# Substitutions in a minibinder against a pyridoxamine 5'-phosphate oxidase domain protein

The target was a pyridoxamine 5'-phosphate oxidase N-terminal domain-containing protein from Mycobacteriaceae.

Target sequence: MKPSQLPAAEREFLFHHHVAAMLTVGADGRPKAAKMEPAIVDDQLLSIGHRHKVRTRRLRRDPRTTLFYDAPGPTWLAVEATVEILDTSDTPRQIVEFMRVRQCRPRGPLAWHGDNHSEAELDETDFISAMIAEGCLLYHFSIDKIYGNLSDPIS

Starting binder: VEPLTKKELEEAIDYLVQKVKANGRSVSEDEAEEIVLFYWENKGGNISLLSILEYAVDAFLRR

All structures and outcomes here were predicted computationally, and none was tested by experiment.

## Y39G

Tyr39, on the binder's second helix, lay against target Val101 and Cys104 and hydrogen-bonded to their backbones. Y39G was predicted to reduce affinity sharply relative to the starting design, which served as the reference, meaning the best design so far.

Glycine made no stable contact, and binder Ile35 and Phe60 also lost touch with target Cys104. The ring probably supported the packing of this whole patch.

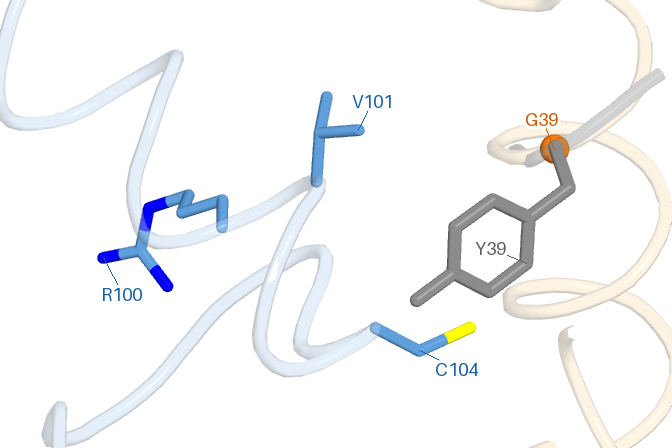
Y39G near target Arg100, Val101 and Cys104, with the old side chain gray, the new one orange and target residues blue. Throughout, dashed lines are the polar contacts of just the one model drawn; some don't hold up in repeat predictions, and the text doesn't count them.

## N42R

Asn42, further along the second helix, only grazed target Asp42. N42R was predicted to make the design bind better, and this variant became the reference.

The arginine formed salt bridges with target Asp42 and Glu97 and leaned against Val101. Its length and positive charge likely let it engage acidic groups that asparagine could hardly reach.

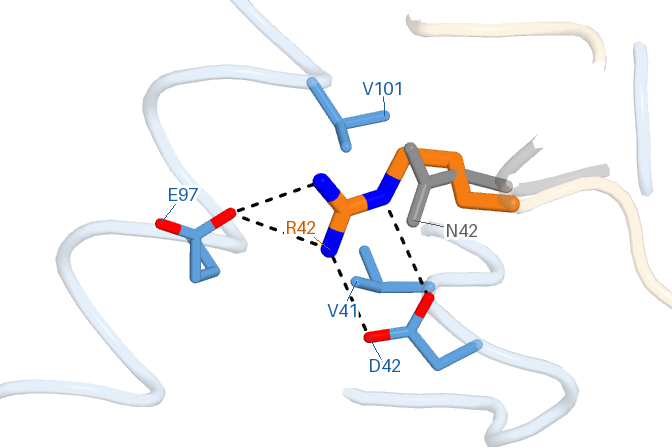
N42R with target Val41, Asp42, Glu97 and Val101.

## N46V

In the loop between the binder's second and third helices, Asn46 made a backbone hydrogen bond to target Arg11. The computed effect of N46V on binding was negligible, so it was not kept.

Valine preserved that bond, which needs no particular side chain. It also touched target Ser4 and Phe15, but binder Ile52 lost its contact with Phe15, perhaps offsetting any gain.

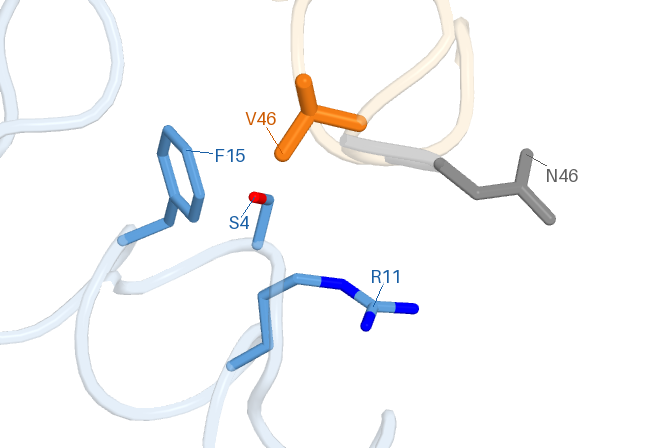
N46V beside target Ser4, Arg11 and Phe15.

## I35P

Ile35, in the second helix, rested against target Cys104 and Pro106. Predicted binding strength for I35P was far lower than for the reference.

The binder could not be placed reliably on the target. Proline lacks the amide hydrogen that helical hydrogen bonding requires, so it probably distorted the helix.

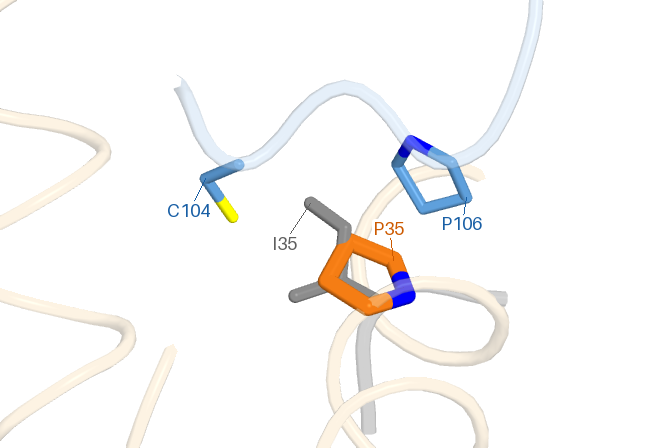
I35P with target Cys104 and Pro106.

## I47F

Binder loop residue Ile47 touched target Phe15 in the reference. I47F was predicted to enhance affinity and joined N42R in the new reference.

Phenylalanine contacted target Arg11, Glu12 and Phe15, suggesting that a broad ring covered this helical surface more fully. Elsewhere, binder Lys43 gained contacts with target Phe15 and Ile40, and binder Asp58 a hydrogen bond to target His18, which may also have helped.

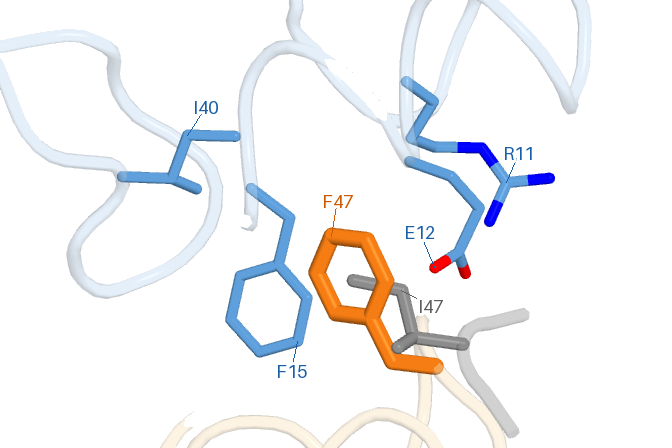
I47F among target Arg11, Glu12, Phe15 and Ile40.

## Q18E

Gln18, on the binder's first helix, had no lasting contact with the target. With Q18E, the design was expected to bind much as before, and the reference stayed.

Glutamate made no stable contact either, so the added charge was probably too remote to matter.

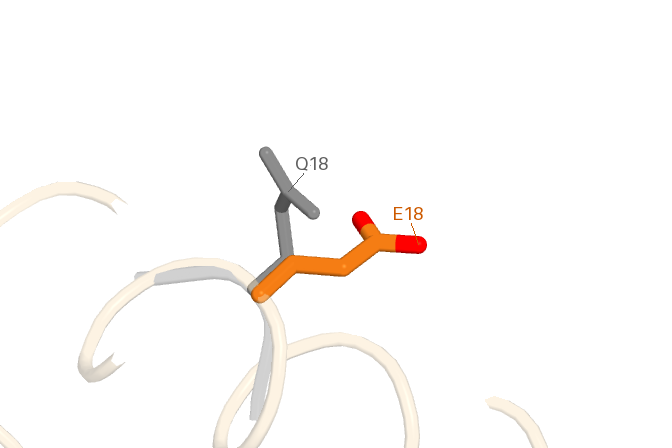
Q18E, with no target residue close enough to draw.

## D58E

Asp58, on the third helix, hydrogen-bonded to target His18. D58E had essentially no modelled effect on binding and was set aside.

Glutamate made the same bond, apparently accommodating its extra methylene without benefit or cost.

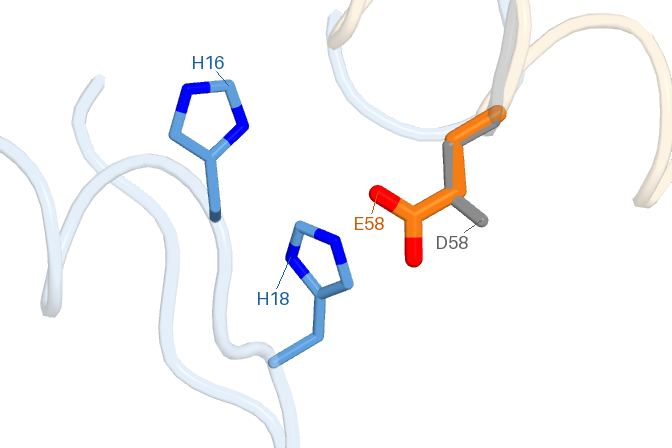
D58E near target His16 and His18.

## E34W

Glu34, on the second helix, sat against target Pro106 and Arg107 and formed a salt bridge with the latter. Computed binding strength for E34W was about level with the reference, which remained in place.

Tryptophan touched only Arg107, while binder Asp30 and Glu31 formed salt bridges to that arginine. These neighbors may have compensated for the missing charge.

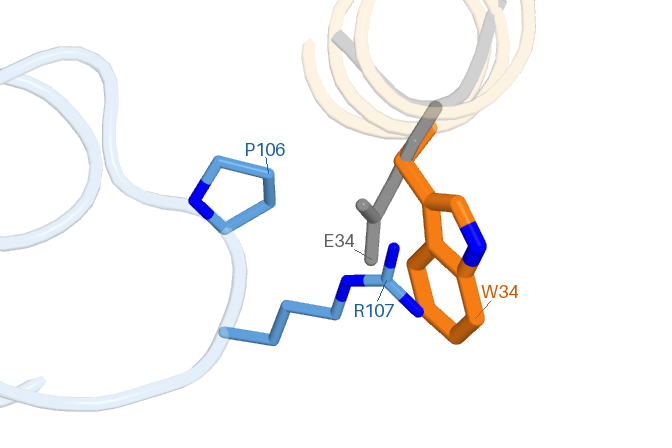
E34W beside target Pro106 and Arg107.

## Y55F

Tyr55, on the third helix, contacted target Phe15, His18 and Val101. Y55F was predicted to be affinity-neutral and was not adopted.

Phenylalanine lost His18 but held on to Phe15 and Val101, suggesting that the hydroxyl contributed little.

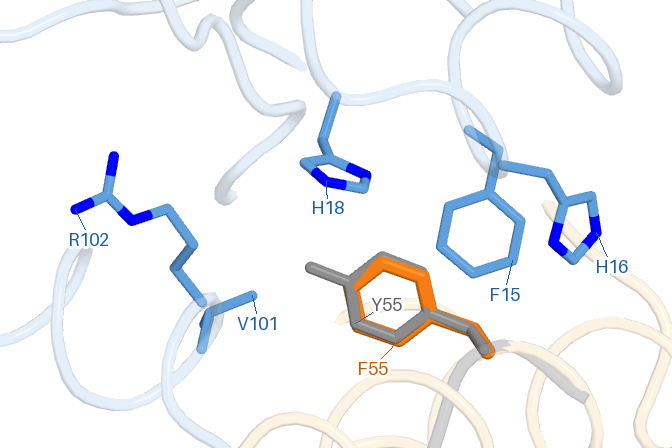
Y55F with target Phe15, His16, His18, Val101 and Arg102.

## Y39F

In the reference, binder Tyr39 lay against target Val101 and Cys104 and hydrogen-bonded to the Val101 backbone. Y39F left the design binding about equally well in the prediction, and tyrosine stayed.

The hydrogen bond disappeared, but the ring kept its packing. Taken with Y39G, this pointed to the ring as the important part of the residue.

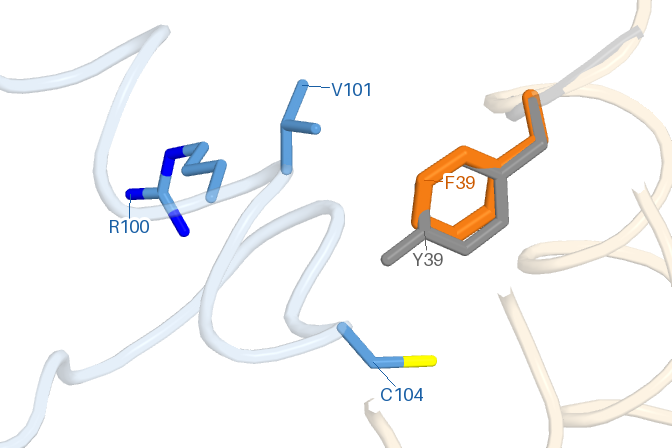
Y39F near target Arg100, Val101 and Cys104.

## Y55G

This substitution removed the side chain of binder Tyr55, which spanned target Phe15, His18 and Val101. Its predicted effect on binding was unfavorable, and it was dropped.

Glycine only brushed target Phe15 and His16, and binder Ile52 lost contact with Phe15 too. Since phenylalanine had been tolerated, the cost likely came from losing the ring's hydrophobic packing.

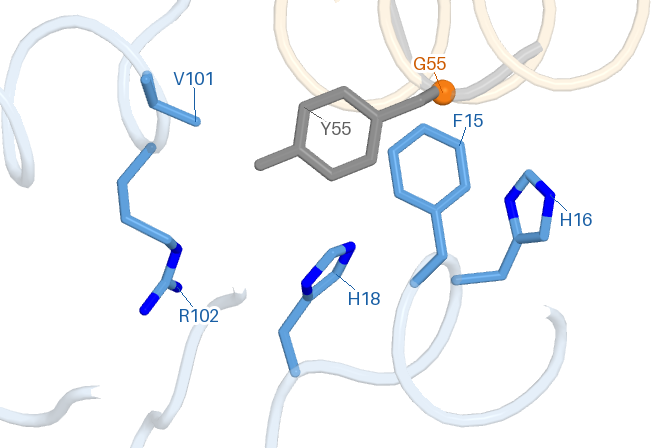
Y55G with target Phe15, His16, His18, Val101 and Arg102.

## F38I

Phe38, on the second helix, nestled against target Arg100, Val101 and Pro106. Modelled binding strength for F38I fell far below that of the reference.

Isoleucine reached only Pro106, and contacts gained elsewhere did not compensate. Hydrophobicity alone seemed insufficient, probably because a shorter, branched side chain could not span the same surface.

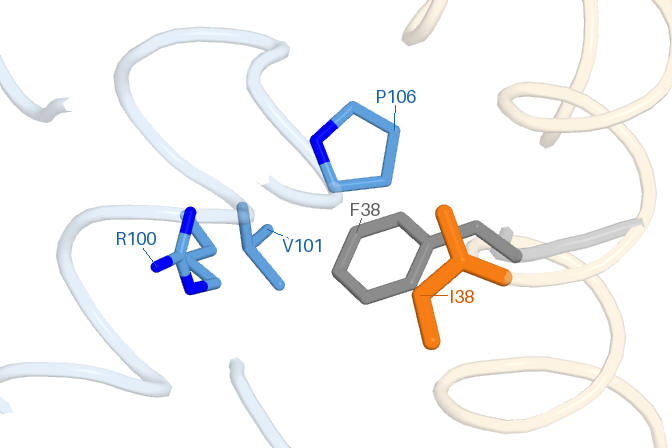
F38I beside target Arg100, Val101 and Pro106.

## D58Y

Here tyrosine replaced binder Asp58, a hydrogen-bond partner of target His18. D58Y was computed to be neutral for affinity and was not carried forward.

The ring rested against His18 in place of the hydrogen bond, while binder Arg62 left His18 for a salt bridge with target Glu37. These exchanges may have roughly cancelled.

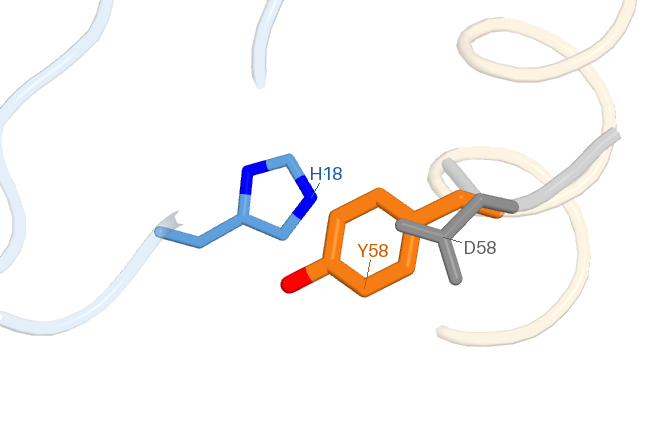
D58Y next to target His18.

## R62N

Arg62, at the end of the third helix, touched and hydrogen-bonded to target His18 but lay near the positive charge of target Arg102. R62N was predicted to make the design bind no differently, so arginine remained.

Asparagine had no persistent contact, and binder Arg63 lost its packing against target Gln103 and Cys104. Relief of repulsion may have balanced the losses, or these contacts may have been worth little.

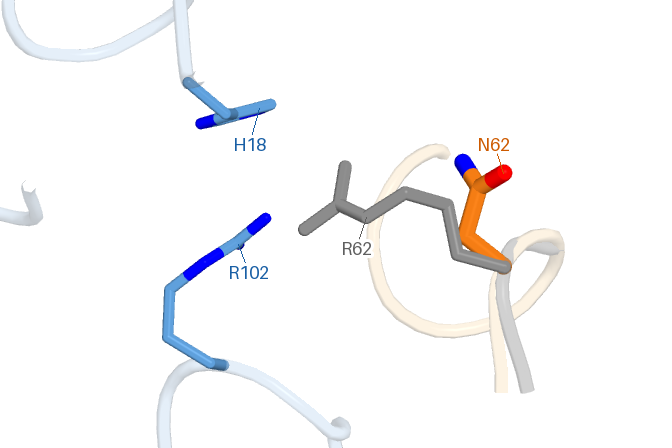
R62N with target His18 and Arg102.

## E34R

E34R reversed the charge of binder Glu34, which touched target Pro106 and formed a salt bridge with Arg107. The expected effect on binding was close to nil, leaving the reference unchanged.

The new arginine lay against Arg107 despite their like charges. Together with E34W, this suggested that the salt bridge was dispensable, as solvent-exposed ones often are.

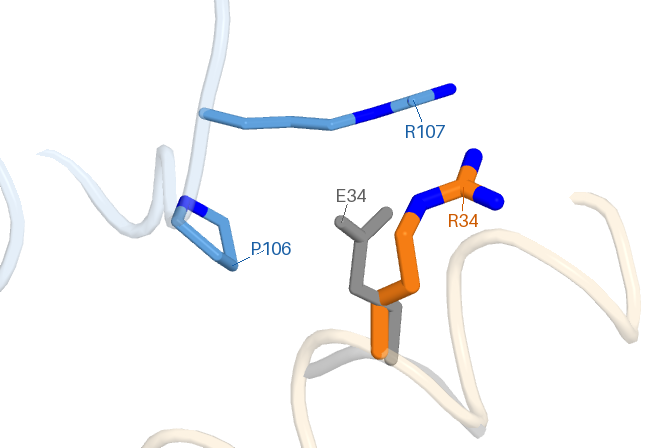
E34R beside target Pro106 and Arg107.

## S51L

Ser51, on the third helix, hydrogen-bonded to target Glu12 and His16. Predicted binding for S51L was much weaker than for the reference.

Leucine touched Glu12 but made neither bond, and binder Asp58 lost its bond to target His18. A bulky nonpolar group probably fitted this polar spot poorly, though the variant did not separate the effects of size and polarity.

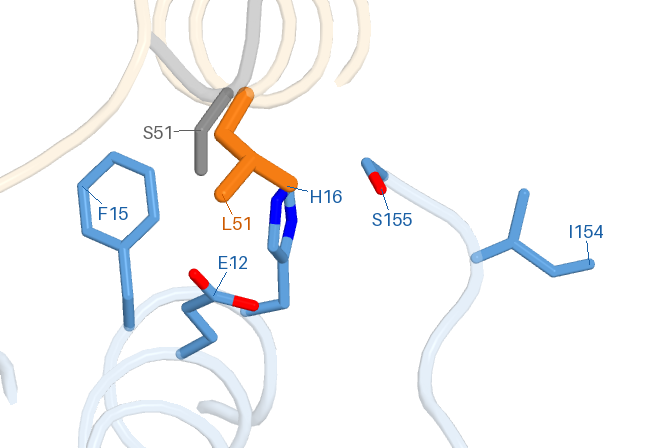
S51L among target Glu12, Phe15, His16, Ile154 and Ser155.

## K43F

Lys43, on the second helix, lay along target Phe15 and hydrogen-bonded to the backbone of target Ile40. K43F was predicted to enhance affinity, and the variant became the reference.

Phenylalanine contacted target Phe15, Ile40 and Val101, a nonpolar cluster likely better suited to a ring than to a charged side chain. The gain came even though binder Arg42 gave up its contacts with target Asp42 and Val101 and settled against Glu97.

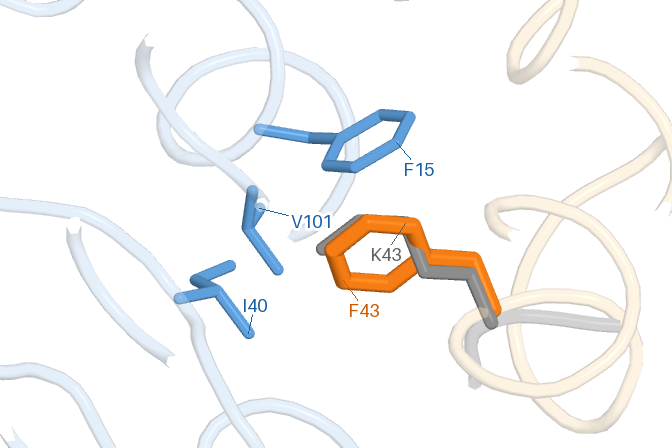
K43F with target Phe15, Ile40 and Val101.

## The final design: N42R, I47F and K43F

The best design carried N42R, I47F and K43F. It was predicted to bind far better than the start, with a confidently modelled interface.

Final binder: VEPLTKKELEEAIDYLVQKVKANGRSVSEDEAEEIVLFYWERFGGNFSLLSILEYAVDAFLRR

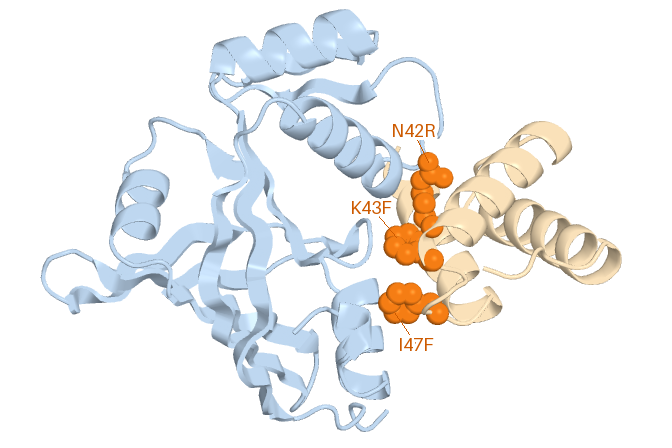
The final complex, with the target pale blue, the binder pale orange and the side chains changed by N42R, I47F and K43F as orange spheres.

## What this target wants from a binder

The predictions favored aromatic side chains across neighboring target surfaces. Binder Phe38 and a ring at position 39 covered the stretch from target Arg100 to Pro106. Phenylalanines at binder positions 43 and 47 and a ring at 55 gathered around target Phe15. Tyrosine and phenylalanine served about equally at 39 and 55.

Among polar residues, the predictions favored arginine at binder position 42, paired with target Glu97, and serine at 51, bonded to target Glu12 and His16. Binder positions 18, 34, 46, 58 and 62 tolerated the substitutions tried without improving.

The changes to avoid, judging by predicted binding, were removing the rings at binder positions 38, 39 or, less severely, 55, placing a bulky nonpolar residue at 51, and putting proline into the helix at 35.